The target is a DUF1488 domain-containing protein from Burkholderiaceae.

Target sequence: MADTIEGIWVVHLDGHEAVKFGIKVDSVHHFCVVSKKVLHELSPSGGHKSDLVQEFEQHRELIYEKAAAAIRGGLRGEPLQLNAEVFAS

Starting nanobody, numbered sequentially: QVQLVESGGGLVQAGGSLRLSCAASGSISFIAYTGWYRQAPGKQRELVAAITSSGYTEYADSVKGRFTISRGNAKNTVYLQMNSLSVEDTAVYYCAARVIDRLSDGRGYRVRDYWGQGTQVTVSS

Computed backbone of the complex, before any changes:
């Protein structure tokens, strides 16, 4: 299981909101971003009833699991971009 | 492709209960969420309840406290327990799932919504 590291942040990348977070996979630290658009695909109400951090937290375990799998599968970048395809296994 | 099959609809007296089932089959990559929607005559289809892959649930205000969405032990089945039914709950209930598929070139994704055929729920006074 990948270890989680502290903190998540709302960031703006290329004019779009995203959540940046850290993950430790096989003793290597990575920073990942998951866009607001991707988070909205994970539930029908998306951000309507909660802020983006709360939306991330609703899916936290899933997001960390899929990010770790993607990293082990060769996903690279600084930060790593977690598109919706990361969730299709 | 994904198929959704609803069951459990029917006629019930006001104050009664029904349990709807939605069974998914086919080539399933990732179901982001499964939801129950309903449409009464002359009204727009509305979300009733949804359960996400993470286990988070959402409910329409009109059913909160009376309806419960859950996932069965087999991941491919979602249930809607409907208690304290009233005439206003009469509608065709549809199961729908949002599926995320990886594109065949491996570099992109596609989001698709799949719908069941609907099951009638009729609440008599």
């Amino acid at each position: 299981m990948a270890d989680t590291i502290e903190g998540i942040w709302v960031v703006h990348l290329d004019g779009h909101e995203a959540v940046k977070f850290g993950i430790k996979v096989d003793s290597v630290h990575h920073f990942c971003v998951v866009s607001k658009k991707v988070l909205h695909e994970l539930s029908p109400s998306g951000g309507h009833k909660s802020d983006l951090v709360q939306e991330f937290e609703q899916h936290r375990e899933l997001i960390y699991e899929k990010a770790a799998a993607a990293i082990r599968g060769g996903l690279r970048g600084e930060p790593l971009q977690l598109n919706a395809e990361v969730f299709a296994s | 492709q994904v198929q959704l099959v609803e069951s459990g609809g029917g006629l019930v007296q006001a104050g009664g209960s029904l349990r709807l089932s939605c069974a998914a089959s086919g080539s399933i990559s990732f179901i982001a969420y499964t939801g129950w929607y309903r449409q009464a005559p002359g009204k727009q289809r509305e979300l009733v309840a949804a359960i996400t892959s993470s286990g988070y649930t959402e409910y329409a205000d009109s059913v909160k406290g009376r309806f419960t969405i859950s996932r069965g032990n087999a991941k491919n089945t979602v249930y809607l327990q409907m208690n304290s039914l009233s005439v206003e709950d009469t509608a065709v209930y549809y199961c729908a799932a949002r599926v995320i598929d990886r594109l065949s070139d491996g570099r992109g994704y596609r989001v698709r919504d799949y719908w069941g055929q609907g099951t009638q729920v009729t609440v008599s006074s």

All structures and binding effects described here are computed, not measured.

## Variant 1: Phe30Tyr

In the binder's CDR1, Phe30 rests against target Leu62 and Phe87. What is the predicted net effect of Phe30Tyr on binding?

Result: A large net loss, with no reliable bound pose. The added hydroxyl may suit this hydrophobic patch poorly.

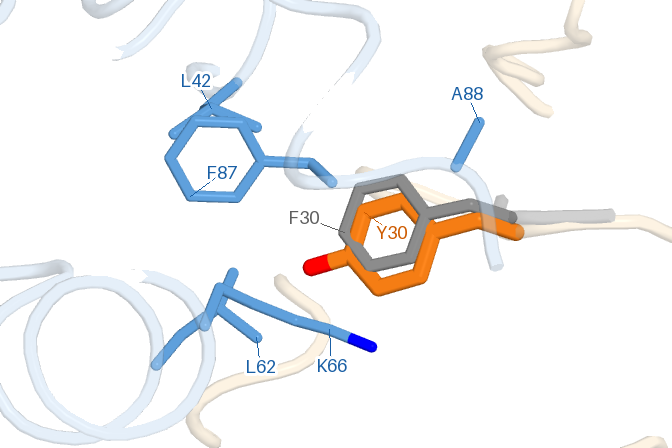
Phe30Tyr near target Leu62 and Phe87, with the old side chain gray, the new one orange and target residues blue. Only one of the repeated predictions is pictured each time, with dashes for its possible hydrogen bonds; the text counts only contacts that most of the models share.

## Variant 2: Gly106Gln

Gly106 in CDR3 has no lasting contact with the target. Is gain, loss or no change expected from Gly106Gln?

Result: Essentially no change. Glutamine finds no steady partner either, and the starting design stays.

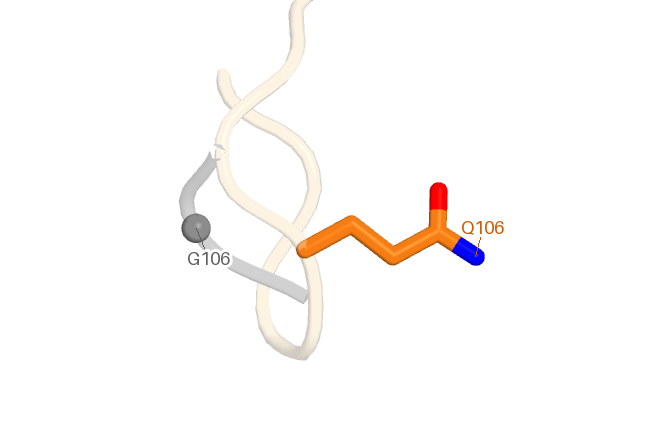
Gly106Gln, with no target residue close enough to draw.

## Variant 3: Glu58Asn

Glu58 in CDR2 touches target Pro44 and hydrogen-bonds to Ser45. Assume Glu58Asn is introduced. Is binding predicted to drop?

Result: Yes, sharply, and the binder's placement becomes uncertain. Losing the negative charge may be responsible.

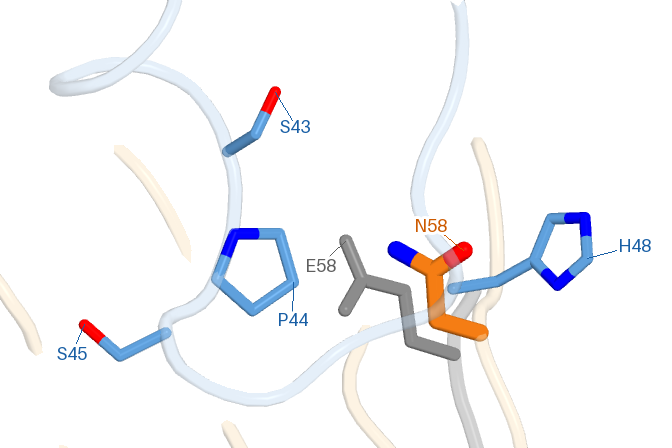
Glu58Asn near target Pro44, Ser45 and His48.

## Variant 4: Asp101Asn

Asp101 in CDR3 only grazes target Ala88. After Asp101Asn, does predicted binding go down?

Result: No, it goes up, and the substitution is carried forward. Asn101 still just brushes Ala88. Binder Ser29 gains packing against target Ala88, as does binder Arg98 against Glu41, while binder Gly108 loses its backbone hydrogen bond to Glu85. Removing a charge may let the loops settle differently, though the residue's own contacts do not explain the gain.

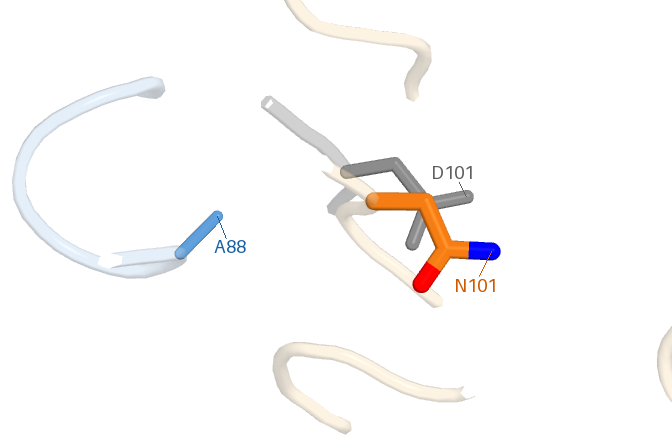
Asp101Asn beside target Ala88.

## Variant 5: Thr52Gln

Thr52 in CDR2 sits against target Ser43 and His59. Suppose Thr52Gln is introduced. What happens to binding?

Result: It is predicted to weaken greatly, and no dependable complex emerges. Glutamine is probably too long for the space threonine fills.

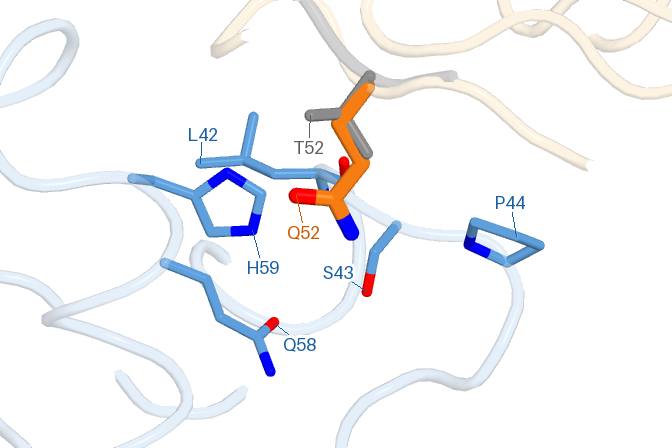
Thr52Gln laid onto the earlier design's pose, near target Ser43, Pro44 and His59.

## Variant 6: Asp113Tyr

Asp113 in CDR3 makes no consistent target contact. What net effect is computed for Asp113Tyr?

Result: A net loss. Tyrosine does not engage the target either. Binder Glu58 gains packing and a backbone hydrogen bond with target Ser45, but binder Arg98 stops packing against Glu41. The cost is probably indirect, perhaps through the shape of CDR3.

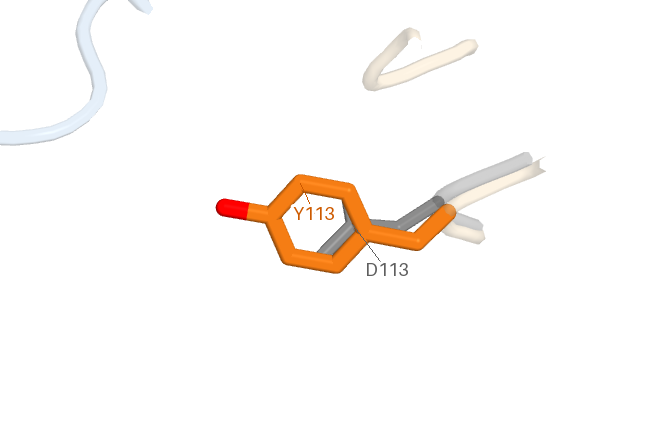
Asp113Tyr, with no target residue within drawing range.

## Variant 7: Ala50Met

Ala50 in CDR2 lies against target Pro44. Is the prediction for Ala50Met gain, loss or no change?

Result: A large loss, without a trustworthy pose. The proline likely approaches too closely to leave room for methionine.

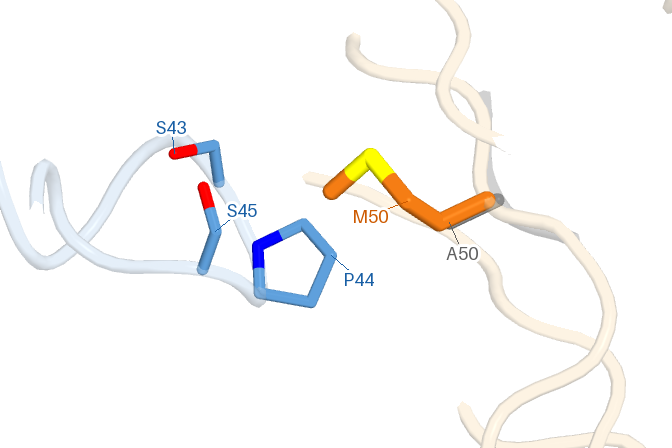
Ala50Met overlaid on the earlier design's pose, beside target Ser43, Pro44 and Ser45.

## Variant 8: Phe30Gln

In the best design so far, Phe30 touches target Leu62, Phe87 and Ala88. Assume Phe30Gln is introduced. Is binding predicted to drop?

Result: Yes, steeply, and the bound arrangement is unresolved. A flexible, polar amide seems a poor substitute for a ring among nonpolar side chains.

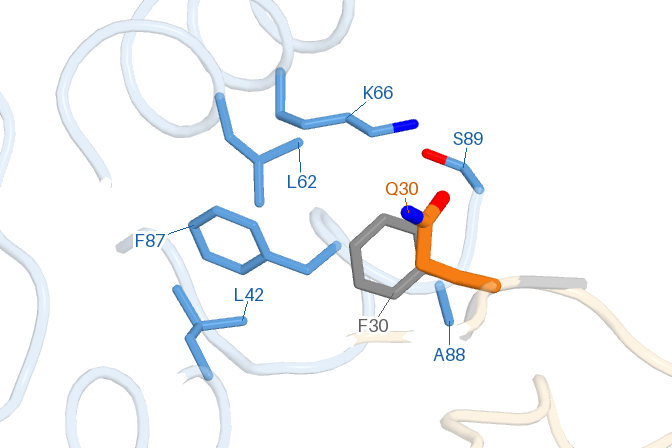
Phe30Gln near target Leu62, Phe87 and Ala88.

## Variant 9: Tyr33Arg

Tyr33 in CDR1 lies along target Leu42, Ser43 and Pro44. Does modelled binding go down after Tyr33Arg?

Result: Yes, far down, with no convincing placement on the target. Arginine removes the ring and adds a charge, and either change could disrupt this packing.

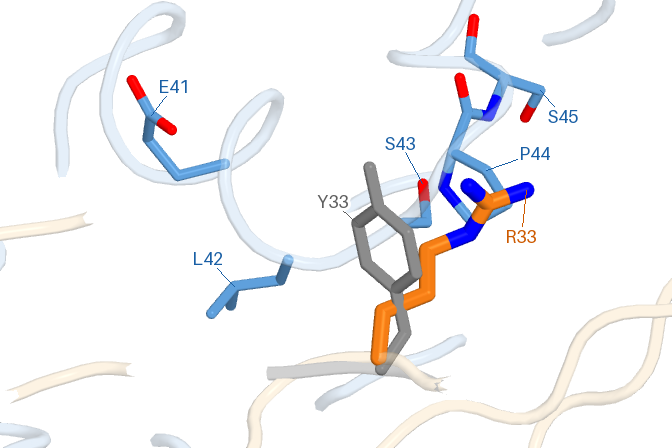
Tyr33Arg laid onto the earlier design's pose, near target Leu42, Ser43 and Pro44.

## Variant 10: Phe30Tyr

Binder Phe30 contacts target Leu62, Phe87 and Ala88. Suppose Phe30Tyr is introduced, this time alongside Asn101. What happens to binding?

Result: It is again predicted to weaken greatly. Tyr30 keeps Phe87 and Ala88 but loses Leu62, which binder Ser54 now touches. The hydroxyl may push the ring out of its preferred seat.

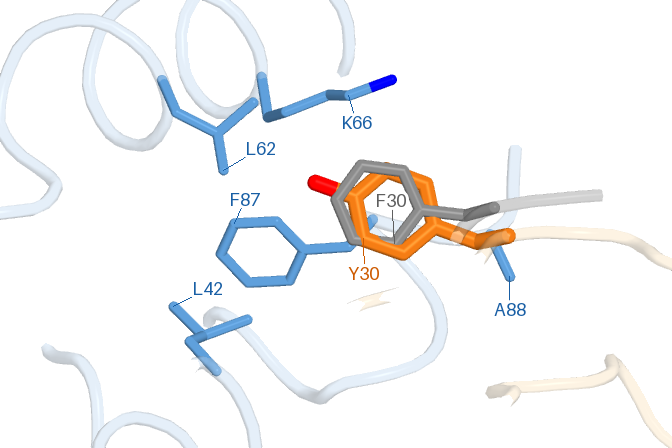
Phe30Tyr beside target Leu62, Phe87 and Ala88.

## Variant 11: Ala32Met

Ala32 in CDR1 meets target Leu42. What is the expected net effect of Ala32Met?

Result: A large net loss, leaving the pose in doubt. Methionine is chemically compatible with leucine, so size is the likelier problem.

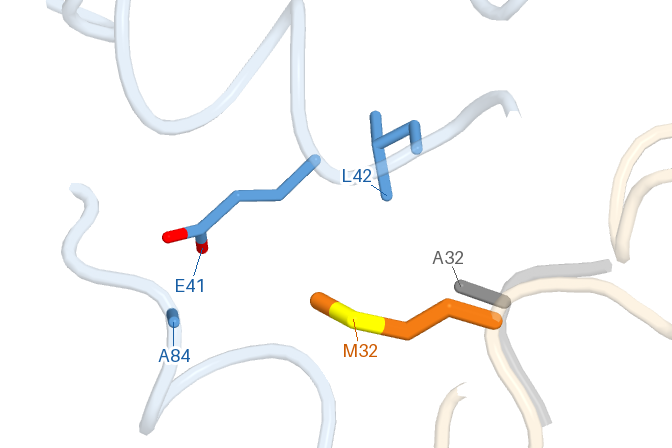
Ala32Met near target Glu41, Leu42 and Ala84.

## Variant 12: Ala32Val

Ala32Val replaces the same methyl, against target Leu42, with a short, branched group. Is gain, loss or no change predicted?

Result: A large loss, again with no reliable complex. Both larger residues fare badly, suggesting a tight fit around alanine.

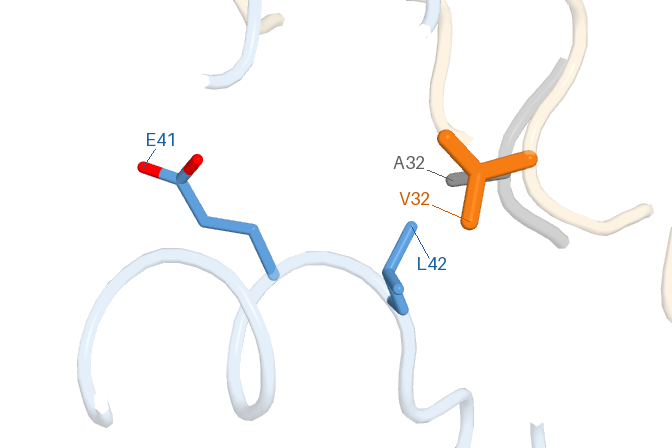
Ala32Val beside target Glu41 and Leu42.

## Variant 13: Phe30Ser

Assume Phe30Ser replaces the binder ring that touches target Leu62, Phe87 and Ala88. Is binding predicted to drop?

Result: Yes, severely, and the binder cannot be placed with confidence. Tyrosine, glutamine and serine differ in size but all add polarity, so this patch appears to favor a large, wholly nonpolar group.

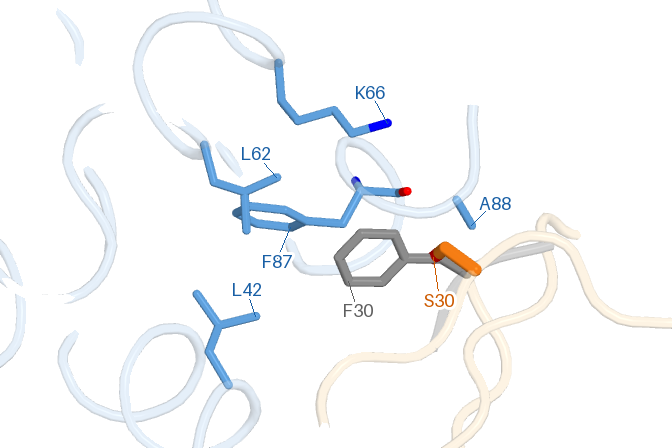
Phe30Ser overlaid on the earlier design's pose, near target Leu62, Phe87 and Ala88.

## Variant 14: Ile100Leu

Ile100 in CDR3 presses against target Ala84. After Ile100Leu, does computed binding fall?

Result: Yes, it falls a long way, with no well-defined pose. These residues are isomers, so the position of the branch probably matters, for packing or for loop shape.

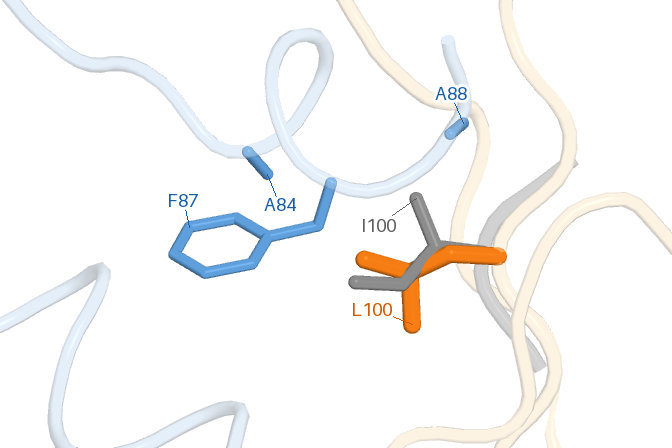
Ile100Leu laid onto the earlier design's pose, near target Ala84, Phe87 and Ala88.

## Variant 15: Tyr33Asn

Binder Tyr33 covers target Leu42, Ser43 and Pro44. Suppose Tyr33Asn is introduced. What happens to binding?

Result: It is expected to weaken. Asn33 still touches Pro44 and hydrogen-bonds to the backbone of Leu42 and Ser43. Binder Leu47 and Glu58 shift from target Pro44 to Gly46 and Gly47, respectively. Binder Thr52 loses Ser43, and binder Tyr37 bonds to the Ser45 backbone. The new hydrogen bonds apparently do not repay the lost packing.

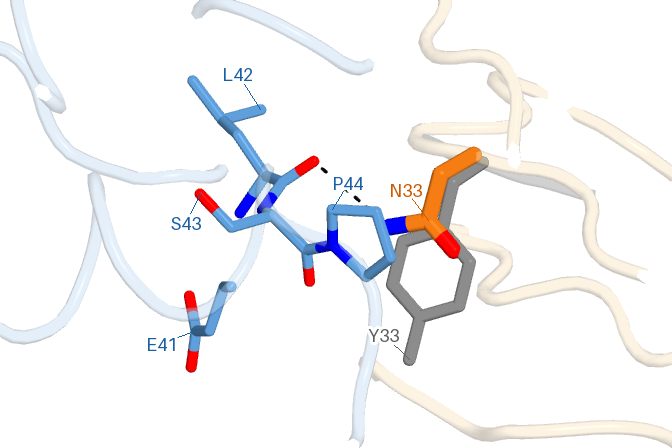
Tyr33Asn beside target Leu42, Ser43 and Pro44.

## Variant 16: Glu58Asp

Binder Glu58 contacts target Pro44 and hydrogen-bonds to Ser45. What is the predicted net effect of shortening it with Glu58Asp?

Result: A net gain, and the substitution joins Asp101Asn in the best design so far. Asp58 lies against target Gly47 and His48, hydrogen-bonding to the histidine's backbone and side chain. Binder Tyr33 and Tyr37 gain hydrogen bonds to target Ser45, while binder Tyr33, Leu47 and Thr52 give up packing with Leu42, Pro44 and Ser43, respectively.

A shorter acid seems to fit this target loop better. The loss with similarly sized asparagine suggests that the carboxylate matters too, although that variant lacks Asp101Asn.

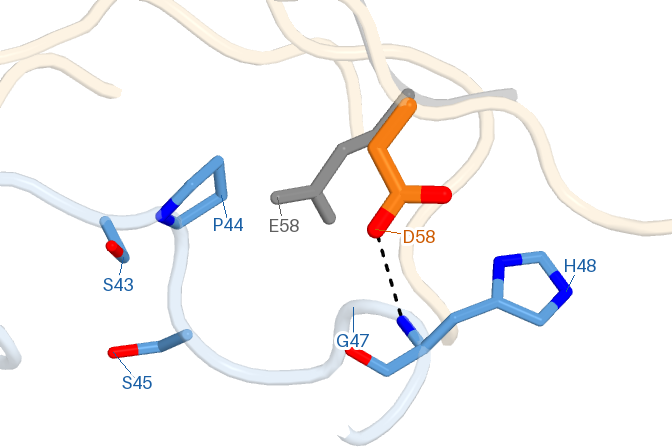
Glu58Asp near target Pro44, Ser45, Gly47 and His48.

## Variant 17: Arg98Lys

Arg98 in CDR3 now rests on target Glu41 and hydrogen-bonds to Ser45 and the backbone of His40 and Glu41. Is gain, loss or no change expected from Arg98Lys?

Result: A loss. Lys98 keeps only the Glu41 packing. Binder Tyr33 and Tyr37 also lose their bonds to Ser45, though Tyr33 regains target Leu42. Since the charge is preserved, arginine's ability to donate hydrogen bonds in several directions is probably what counts.

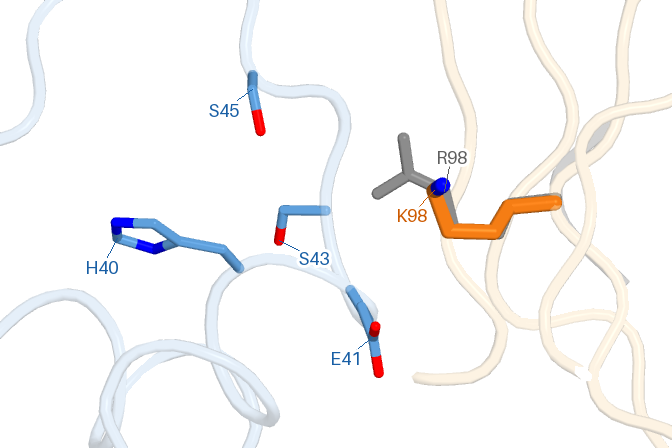
Arg98Lys near target His40, Glu41 and Ser45.

## What the predictions favor

The best design overall carries Asp101Asn and Glu58Asp, and is predicted to bind far better than the start.

Final sequence: QVQLVESGGGLVQAGGSLRLSCAASGSISFIAYTGWYRQAPGKQRELVAAITSSGYTDYADSVKGRFTISRGNAKNTVYLQMNSLSVEDTAVYYCAARVINRLSDGRGYRVRDYWGQGTQVTVSS

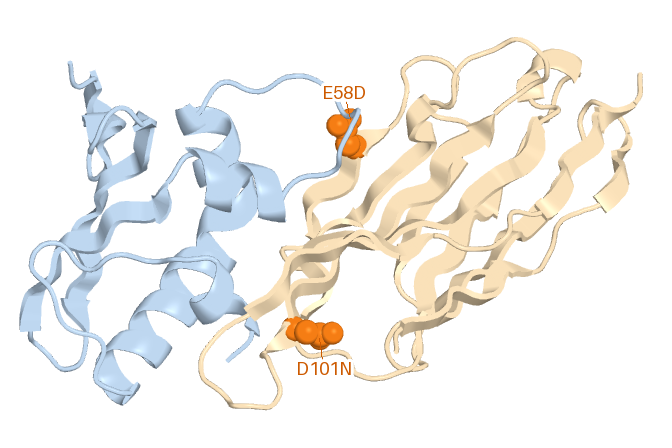
The final complex, with the target pale blue, the binder pale orange and the substituted side chains as orange spheres.

Against the target's nonpolar surface of Leu62, Ala84, Phe87 and Ala88, the predictions favor phenylalanine at binder position 30 and isoleucine at 100. Along target His40 to His48, they favor tyrosine at 33, a short acid at 58 and arginine at 98, which combine packing with hydrogen bonds. At the edge of the interface, neutral asparagine is preferred to aspartate at binder position 101.

The predictions argue against enlarging binder Ala32, Ala50 or Thr52, adding polarity at 30, or putting tyrosine in place of Asp113. Even close relatives deserve caution at the main contacts, where Phe30Tyr, Ile100Leu and Arg98Lys all lower predicted binding.